# Substitutions in a nanobody against a Cellvibrio DUF306 protein

The target was a DUF306 domain-containing protein from Cellvibrio.

Target sequence: MNTRFLLYITIGLMSLTGCAHKNTSTAELVNTYWKLVEIKGTAVAVSDNQREPHMVLNAEQRVAGSDGCNRLMGGYQLSGDSLQFTQMASTRMACLQGASQADLIGVTLPQTARYAIQGEQLELRDASGAIIARFKAVALP

Starting nanobody binder, numbered sequentially along its chain: QVQLVETGGGLVQPGGSLRLSCTASGFTSSIFLMTWYRQAPGKQRELVAVIFTKSGKTNYTDSVRGRFTISRDNTKNMVYLQMNSLKPEDTAVYYCNVYGSDSWGQGTQVTVSS

Computed backbone of the complex, before any changes:
């Protein structure tokens, strides 16, 4: 099978060898490093001197991350597609760049009510169903 | 205070392999995850690999996926990075870190050159 058959799998072009295998693994919410790419509809900016905004959820119902300035930490409760962060706290270091983005991340993530994952993309929604954040997985093993 | 010691770097030809080791000490609570970062001259330190300490699950940045493997010795506070199919673009100082720590070791130099 050649590389063009791999490209054609998503388009449904005719193939005598049948379906080619896709790398369609969906990232798991837990045990994935989630890089924040969008918050409240705005693309996340990362300056050279800032930590990468991200979050990680471990198998012990703990969440940790960064808003680009400060560390975030807390717990989570997960049931089906329902996700609730609990007891979220942050460190309080001075923020030379990205302070308003960091503040927005800190107030937005606790509003999470639902999640959905498509491939390596994670979408968080609030109780109204509005998308409040988007993440990209650091590559799956 | 967390102390980190990286070893195993060196000079290697393209296509070669190296195994990095990291010893972490001085931590007072359970470790959430451990990471490898790298920093090439003139570039920001970038994430390379992650291992979640309880589940053993691993994550990799796209540029190393399929070539690098992070692992941990469950009986010791050691983390490893097996680097195969090395490319000149992998040339950097490699650092391990315990998640949530602002302490860094000296790193270990990896140079991939003919």
């Amino acid at each position: 099978m050649n590389t063009r058959f791999l490209l054609y799998i998503t388009i449904g072009l005719m193939s005598l060898t049948g379906c080619a295998h896709k790398n369609t693994s969906t990232a798991e919410l837990v045990n994935t490093y989630w890089k924040l790419v969008e918050i409240k509809g705005t693309a996340v900016a990362v300056s050279d001197n800032q930590r990468e905004p991200h979050m990680v959820l471990n198998a012990e119902q703990r969440v940790a991350g960064s808003d680009g300035c400060n560390r975030l930490m807390g717990g989570y409760q997960l049931s089906g597609d329902s996700l609730q962060f609990t007891q979220m706290a942050s460190t309080r270091m001075a923020c030379l760049q990205g302070a308003s983005q960091a503040d927005l991340i800190g107030v937005t993530l606790p509003q999470t009510a639902r999640y959905a994952i498509q491939g390596e993309q994670l979408e968080l929604r609030d109780a109204s169903g509005a998308i409040i954040a988007r993440f990209k997985a650091v590559a799956l093993p | 205070q967390v102390q980190l010691v990286e070893t195993g770097g060196g000079l290697v030809q393209p296509g070669g392999s190296l195994r990095l080791s990291c010893t972490a000490s001085g931590f007072t609570s359970s470790i959430f995850l451990m990471t490898w970062y790298r920093q090439a001259p003139g570039k920001q330190r970038e994430l390379v690999a992650v291992i979640f300490t309880k589940s053993g699950k691993t994550n990799y940045t796209d540029s190393v996926r399929g070539r690098f493997t992070i692992s941990r010795d469950n009986t010791k506070n050691m983390v490893y990075l097996q680097m195969n199919s090395l490319k000149p673009e992998d040339t950097a100082v490699y650092y391990c870190n315990v998640y949530g720590s602002d302490s860094w070791g000296q790193g270990t130099q990896v140079t991939v050159s003919s």

All structures and binding effects described here were computed, and none was measured.

## Step 1: Phe32→Tyr, Lys54→Glu and Thr58→Asn

In the binder's CDR1, Phe32 lay against target Val56, Asn58, Arg62 and Ala64. In CDR2, Lys54 formed a salt bridge with target Glu60, and Thr58 grazed target Pro141. The three substitutions were predicted to reduce binding greatly, leaving the starting design as the incumbent, the best so far. No reliable pose emerged. Glutamate facing Glu60 would turn attraction into repulsion, a plausible but unisolated cause.

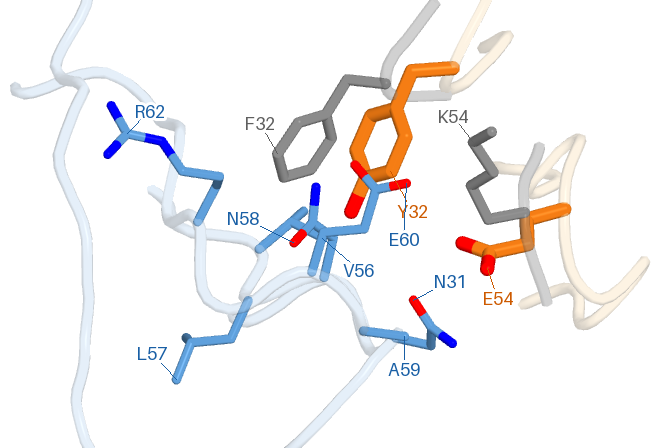
Phe32→Tyr and Lys54→Glu near target Val56, Asn58, Glu60 and Arg62, with old side chains gray, new ones orange and target residues blue. The close-ups each come from a single predicted structure, whose polar contacts are dashed; a bond that most other predictions lack is treated as absent in the text.

## Step 2: Lys57→Arg and Tyr99→Gly

Binder Lys57 rested on target Asn31, while Tyr99 in CDR3 touched target Val56 and Ala64 and hydrogen-bonded to His54 and the Gly65 backbone. These substitutions weakened modelled binding sharply and were discarded. The variant could not be placed with confidence. Arginine preserved the charge, so losing the aromatic ring seemed the likelier cause.

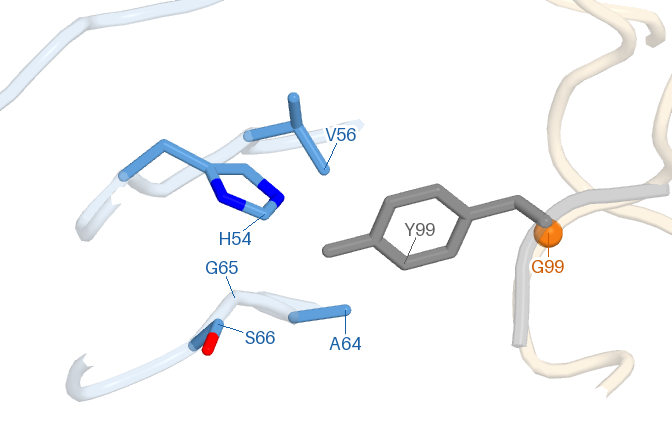
Tyr99→Gly, overlaid on the earlier pose, near target His54, Val56 and Ala64.

## Step 3: Thr53→Ile and Gly100→Asp

Binder Thr53 in CDR2 had no steady target contact, and the backbone of Gly100 in CDR3 hydrogen-bonded to target Arg71. The variant's predicted affinity was far higher than the incumbent's, and both substitutions were carried forward.

Ile53 also lacked a steady contact, and Asp100 only brushed Arg71. Elsewhere, binder Tyr37 gained a hydrogen bond to target Tyr33, and binder Asn59 lost its bond to that residue's backbone while settling against target Ala139 and Leu140. Binder Gln44 and Leu47 lost packing on target Asp48 and Val138, respectively. An acid near arginine may have helped, but the contacts did not explain so large a gain.

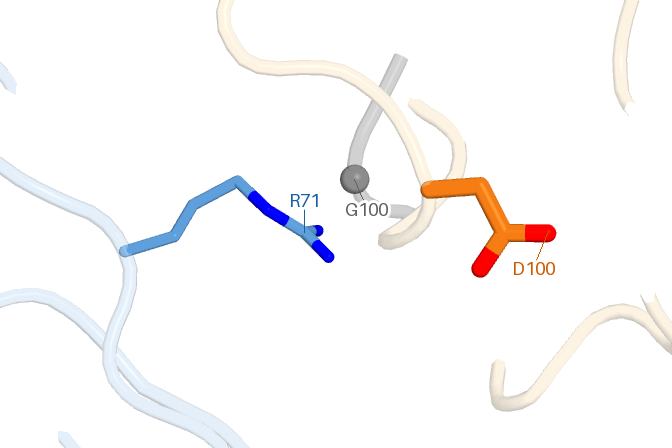
Gly100→Asp beside target Arg71.

## Step 4: Leu33→Lys and Thr58→Lys

Binder Leu33 in CDR1 lay against target Val56, and Thr58 remained at the margin, by target Pro141. The prediction was a large reduction in binding, so the incumbent stood. With no dependable pose, it was unclear whether either lysine or this particular background was responsible.

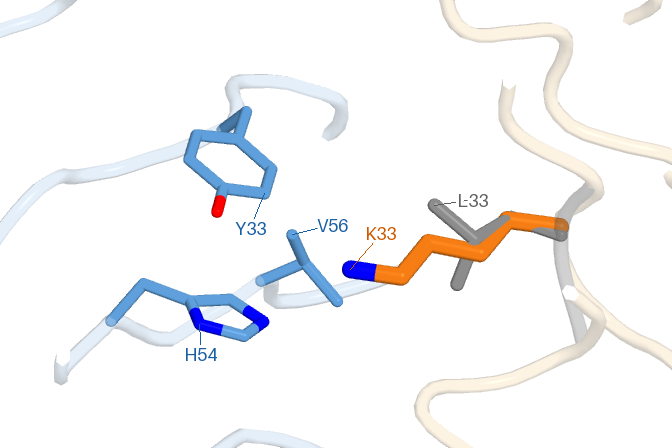
Leu33→Lys, overlaid on the earlier pose, near target Tyr33, His54 and Val56.

## Step 5: Leu33→Lys, Lys57→Arg and Asn59→Tyr

Binder Leu33 touched target Val56, and Lys57 touched target Asn31. Binder Asn59 hydrogen-bonded to the Asn31 backbone and lay along target Ala139 and Leu140. Together the substitutions greatly weakened computed binding and were dropped. No convincing complex formed. Tyrosine may have been too bulky at position 59, although both companions had already appeared in unfavorable variants.

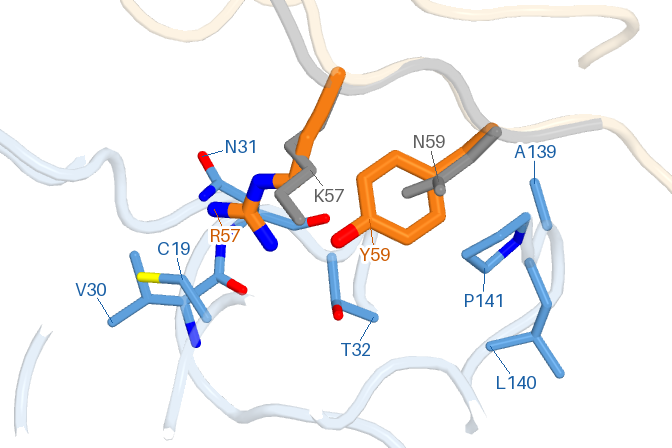
Asn59→Tyr and Lys57→Arg, overlaid on the earlier pose, near target Asn31, Ala139 and Leu140.

## Step 6: Phe52→Tyr, Asn97→Thr and Ser101→Asp

Binder Phe52 in CDR2 covered target Asn31, Thr32 and Val56. In CDR3, Asn97 grazed target Arg51, and Ser101 grazed both Arg51 and Arg71. Predicted affinity fell far below the incumbent's, and the variant was set aside. Its pose was uncertain. Burying a new hydroxyl at position 52 may have been costly, and an extra acid near the arginines did not rescue the combination.

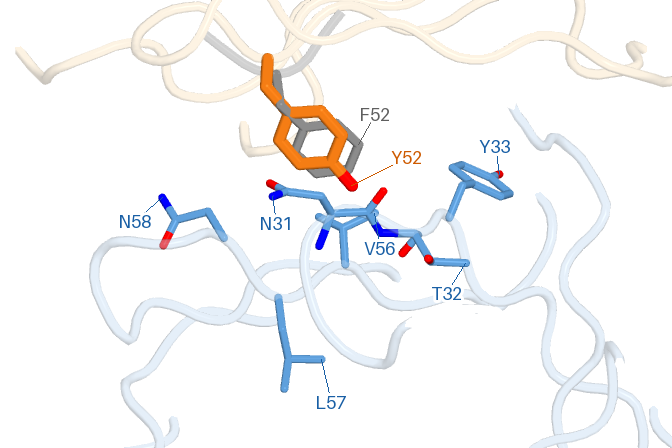
Phe52→Tyr, overlaid on the earlier pose, near target Asn31, Thr32 and Val56.

## Step 7: Ser55→His and Lys57→Leu

Both CDR2 residues met target Asn31, Ser55 through a hydrogen bond and Lys57 through packing. The pair was predicted to reduce binding severely and was not retained. No pose was well supported. A bulky ring and a branched hydrocarbon may have fitted poorly around the polar asparagine.

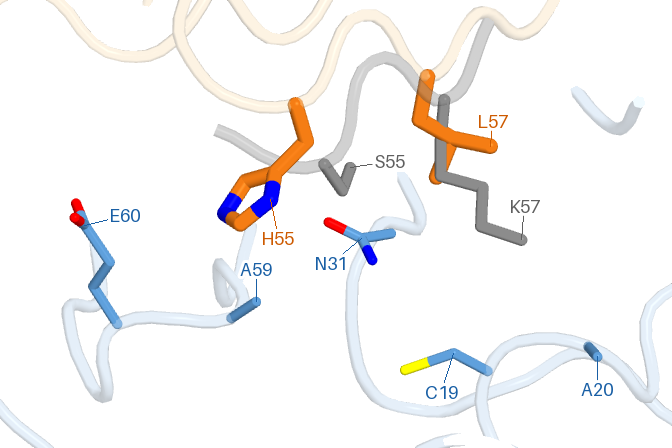
Ser55→His and Lys57→Leu, overlaid on the earlier pose, near target Asn31 and Glu60.

## Step 8: Ile31→Asp, Phe32→Met and Thr58→Lys

Binder Ile31 in CDR1 had no steady partner, Phe32 spanned target Val56, Asn58 and Arg62 through Ala64, and Thr58 skimmed target Pro141. These substitutions strengthened modelled binding, and the variant became the incumbent.

Asp31 formed a salt bridge with target Arg62, while Met32 kept a smaller footprint on target Asn58, Arg62 and Ala64. Lys58 remained marginal, and binder Val50 lost its packing on target Tyr33. The new charge pair was an appealing explanation, though it was not tested alone.

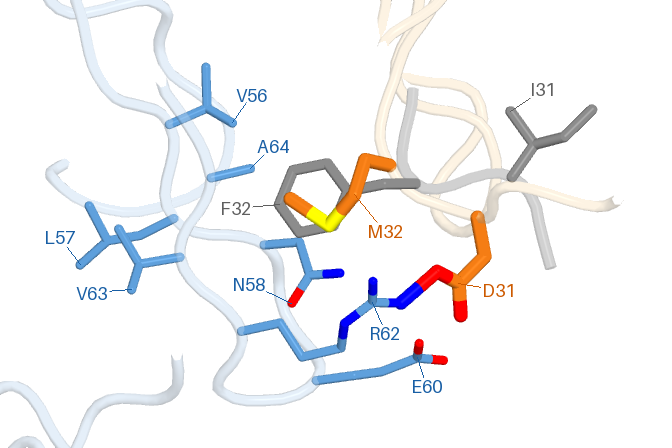
Phe32→Met and Ile31→Asp near target Asn58, Arg62 and Ala64.

## Step 9: Leu33→Ile, Asp100→Asn and Ser101→Lys

Binder Leu33 still met target Val56, Asp100 lightly touched target Arg71, and Ser101 made a backbone hydrogen bond with target Arg51. The variant's computed affinity was much lower than the incumbent's, so it was rejected. It had no reliable pose. Removing an acid and adding a base beside two arginines probably made the electrostatics less favorable.

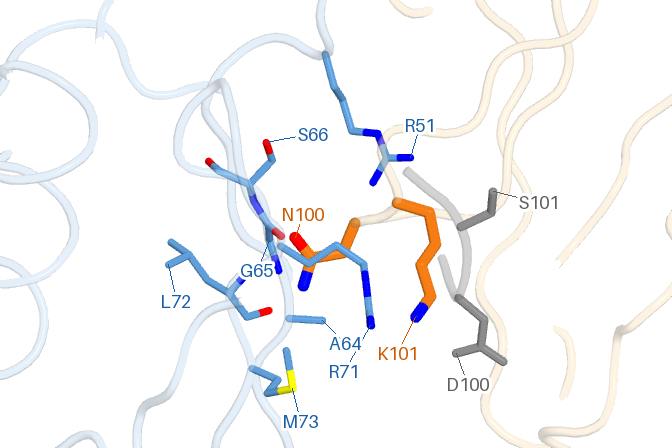
Asp100→Asn and Ser101→Lys, overlaid on the earlier pose, near target Arg51 and Arg71.

## Step 10: Asp31→Ala, Tyr99→Arg and Asp100→Ile

Binder Asp31 paired with target Arg62, Tyr99 lay on target Ala64 and Gly65, and Asp100 grazed target Arg71. A steep reduction in binding was predicted, and the incumbent was kept. The complex could not be modelled confidently. Two acids had gone and a base had arrived, which presumably suited this arginine-rich surface poorly.

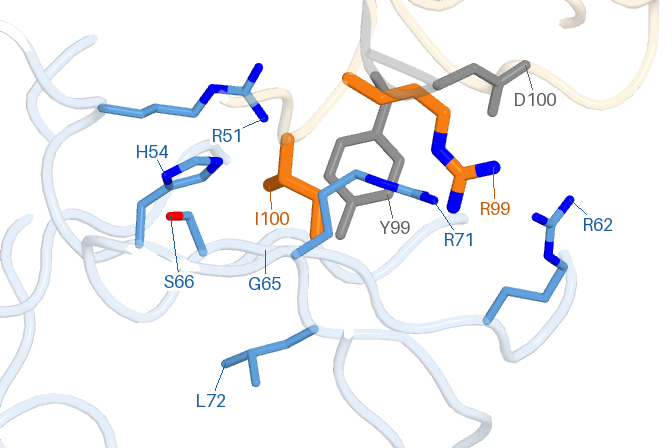
Tyr99→Arg and Asp100→Ile, overlaid on the earlier pose, near target Arg51, Arg62 and Arg71.

## Step 11: Ser30→Asp, Leu33→Lys and Ser55→Ala

In CDR1, Ser30 had no steady contact and Leu33 touched target Val56. In CDR2, Ser55 hydrogen-bonded to target Asn31. The substitutions strengthened predicted binding, and all three passed into the incumbent.

Lys33 stretched across target Tyr33, His54 and Val56 and hydrogen-bonded to His54, a role suited to its long hydrocarbon stem and polar tip. Asp30 found no steady partner, and Ala55 only brushed target Asn31. Binder Met32 regained target Val56, while binder Lys57 traded packing on target Asn31 for a bond to its backbone and contact with Pro141. Binder Asn59 lost its bond to target Asn31, and binder Tyr99 left target Ala64.

Both lysines from step 4 were now present, so their effect appeared to depend on context. The acids at binder positions 30 and 31 may have offset the added positive charge.

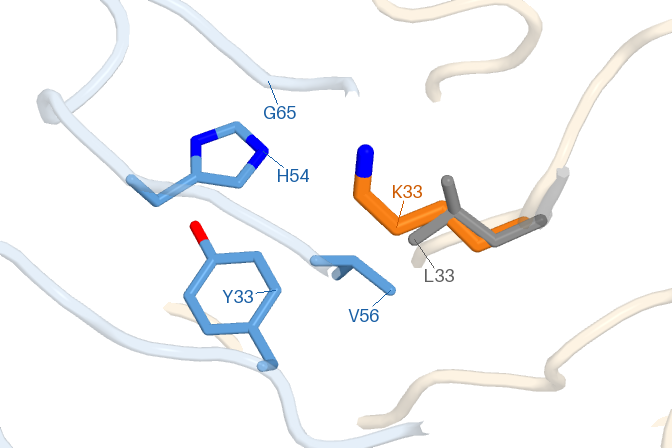
Leu33→Lys near target Tyr33, His54 and Val56.

## Step 12: Met32→Leu, Tyr99→Gly and Asp100→Gly

Binder Met32 now covered target Val56 through Asn58 and Arg62 through Ala64, and the Tyr99 backbone bonded to target Arg71. Binder Asp100 had become well connected, with a salt bridge and backbone bond to target Arg51, a hydrogen bond to His54, and packing on Gly65 and Arg71. Modelled affinity was far below the incumbent's, and the variant was discarded. No trustworthy pose remained. Two glycines probably loosened CDR3 while removing the acid's interactions.

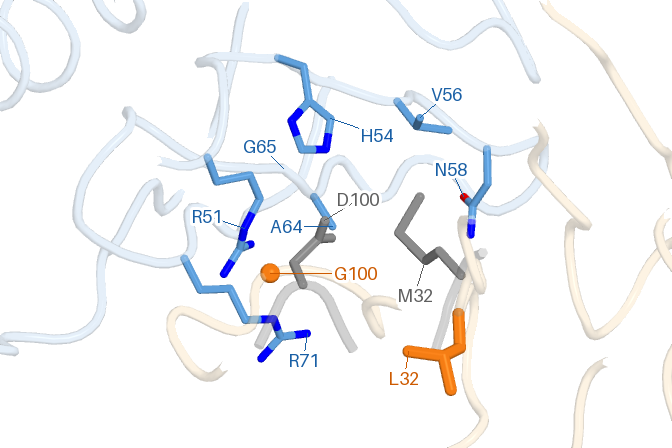
Asp100→Gly and Met32→Leu, overlaid on the earlier pose, near target Arg51, His54 and Val56.

## Step 13: Val50→Trp, Asn59→Lys and Asn97→Tyr

Binder Val50 in CDR2 skimmed target Tyr33 and Ala139, and Asn97 skimmed target Arg51. Binder Asn59 lay along target Ala139 through Pro141, bonding to the Ala139 backbone. The set was predicted to reduce binding greatly and was not adopted. The variant's placement was uncertain. All three side chains grew, so crowding was a reasonable inference.

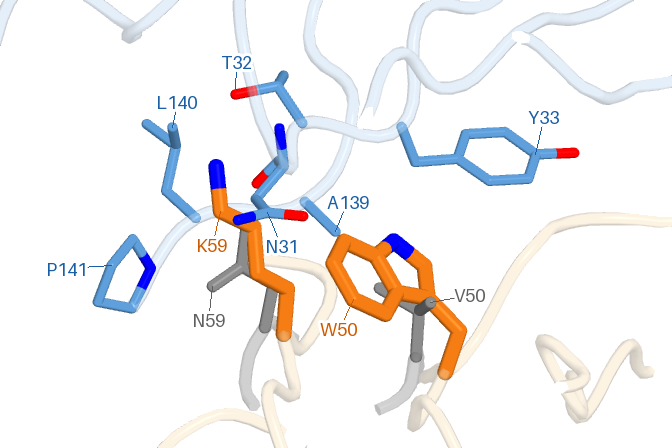
Asn59→Lys and Val50→Trp, overlaid on the earlier pose, near target Tyr33, Ala139 and Pro141.

## Step 14: Tyr99→Glu, Ser101→Gln and Asp102→Leu

In CDR3, Tyr99 and Ser101 made backbone bonds to target Arg71 and Arg51, respectively. Binder Asp102 formed a salt bridge with Arg51, hydrogen-bonded to target Thr91 and the Arg71 backbone, and touched Asn70 and Met93. These substitutions weakened computed binding drastically, and the incumbent remained. No credible pose was found. Leucine could not reproduce the aspartate's polar bonds, and an acid at position 99 apparently did not compensate.

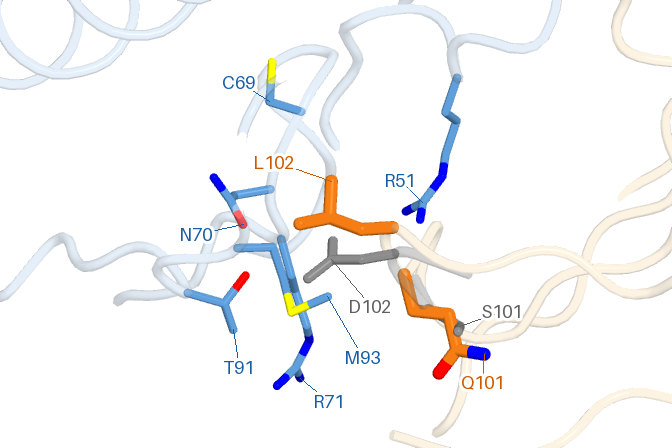
Asp102→Leu and Ser101→Gln, overlaid on the earlier pose, near target Arg51, Arg71 and Thr91.

## Step 15: Asn97→Gln and Asp102→Arg

Binder Asn97 lay at the edge of target Arg51, with which Asp102 formed its salt bridge. The variant's expected affinity was much lower than the incumbent's, and it was dropped. It lacked a dependable pose. Reversing the charge beside target Arg51 and Arg71 seemed a likelier cause than lengthening a marginal amide.

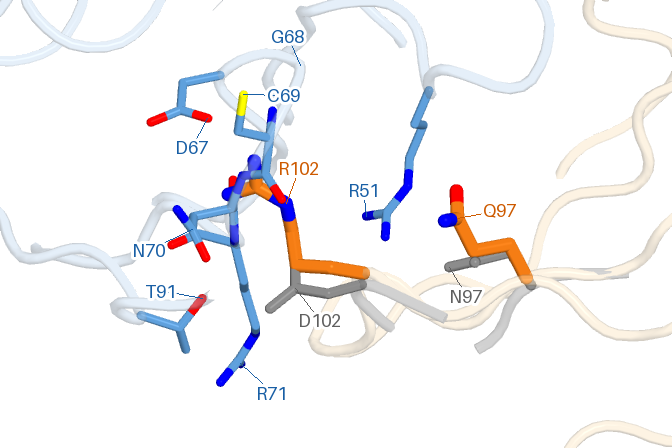
Asp102→Arg and Asn97→Gln, overlaid on the earlier pose, near target Arg51, Asn70 and Arg71.

## Step 16: Tyr99→Phe, Asp100→Gly and Ser103→Gly

Binder Tyr99 met target Arg71 through its backbone, Asp100 engaged target Arg51 and His54, and Ser103 in CDR3 had no steady contact. The prediction was a large loss of binding, leaving the incumbent unchanged. The pose was unresolved. Although the starting design had accommodated Gly100, this later arrangement may have come to rely on the aspartate.

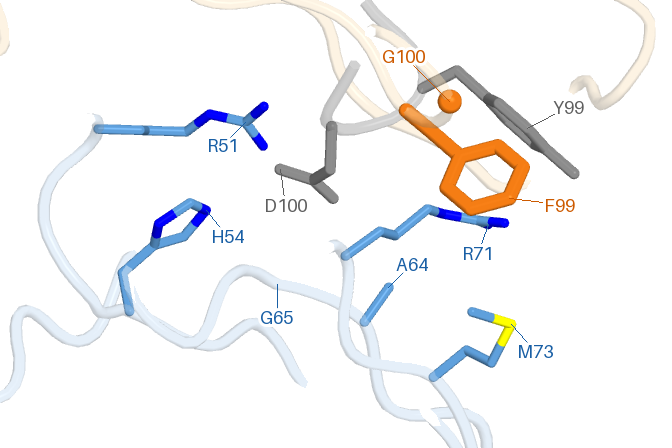
Asp100→Gly and Tyr99→Phe, overlaid on the earlier pose, near target Arg51, His54 and Arg71.

## Step 17: Lys58→Leu, Asn59→Asp and Asp100→Leu

Binder Lys58 grazed target Pro141, Asn59 bonded to the backbone of target Ala139, and Asp100 paired with target Arg51. The substitutions greatly weakened modelled binding and were rejected. No reliable complex emerged. Leucine would forfeit the salt bridge, and aspartate at position 59 would lack the amide's ability to donate a hydrogen bond; either could have contributed.

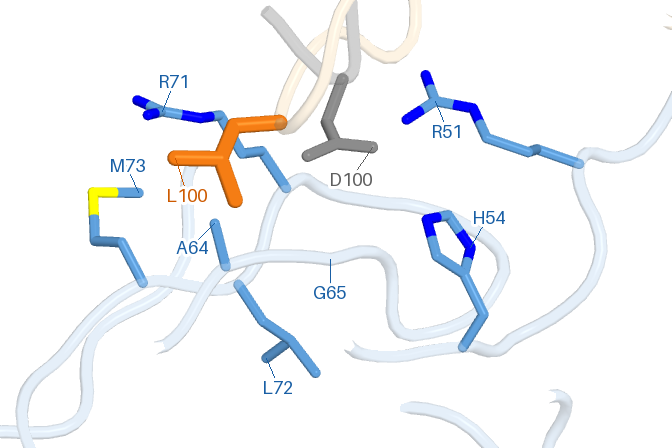
Asp100→Leu, overlaid on the earlier pose, near target Arg51, His54 and Arg71.

## Step 18: Met32→Phe and Asp100→Tyr

Binder Met32 covered the target patch around Val56 and Ala64, while Asp100 sat among target Arg51, His54 and Arg71. Predicted affinity was far lower than the incumbent's, and the variant was not kept. Its pose was again uncertain. Phenylalanine had been accommodated at position 32 earlier, which cast more suspicion on replacing the small acid with a bulky neutral ring.

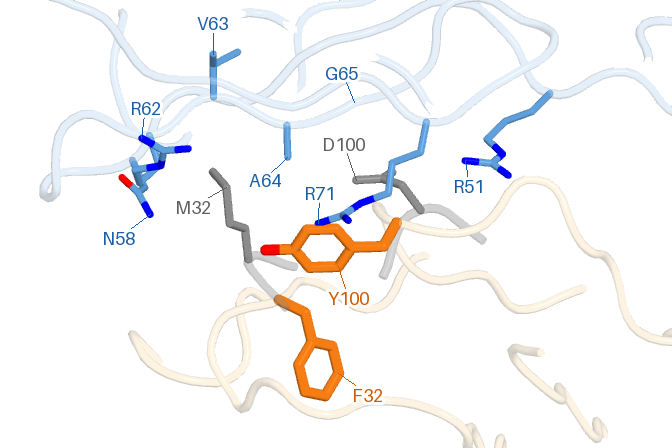
Asp100→Tyr and Met32→Phe, overlaid on the earlier pose, near target Arg51, Arg62 and Arg71.

## The resulting design and the target's preferences

The best design was that of step 11, carrying Ser30→Asp, Ile31→Asp, Phe32→Met, Leu33→Lys, Thr53→Ile, Ser55→Ala, Thr58→Lys and Gly100→Asp. It had a confidently modelled interface and was predicted to bind far better than the starting design.

Final sequence: QVQLVETGGGLVQPGGSLRLSCTASGFTSDDMKMTWYRQAPGKQRELVAVIFIKAGKKNYTDSVRGRFTISRDNTKNMVYLQMNSLKPEDTAVYYCNVYDSDSWGQGTQVTVSS

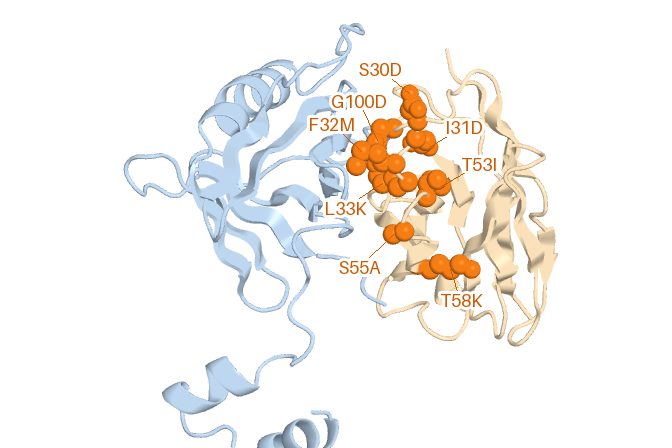
The whole final complex, with the target pale blue, the binder pale orange and side chains that differ from the start as orange spheres.

Since no substitution was tested alone, these preferences remained inferences. The predictions favored small acids at binder positions 100 and 102, facing target Arg51 and Arg71. On the surface around target Val56, they favored flexible methionine at binder position 32, phenylalanine at 52 and, in the right background, lysine at 33 reaching target His54. Tyrosine at binder position 99 persisted in every incumbent.

At the periphery, the models favored binder Lys54 opposite target Glu60, binder Lys57 by target Asn31, and a compact amide at binder position 59 along target Ala139 through Pro141. The binder's framework also contributed, with Tyr37 and Leu47 on target Tyr33, Tyr60 and Arg65 on the target's C-terminal residues, and Trp104 on target Arg51.

The predictions disfavored combinations that removed the CDR3 acids, added positive charge or glycines to that loop, placed an acid opposite target Glu60, or enlarged binder positions 50, 55 and 59.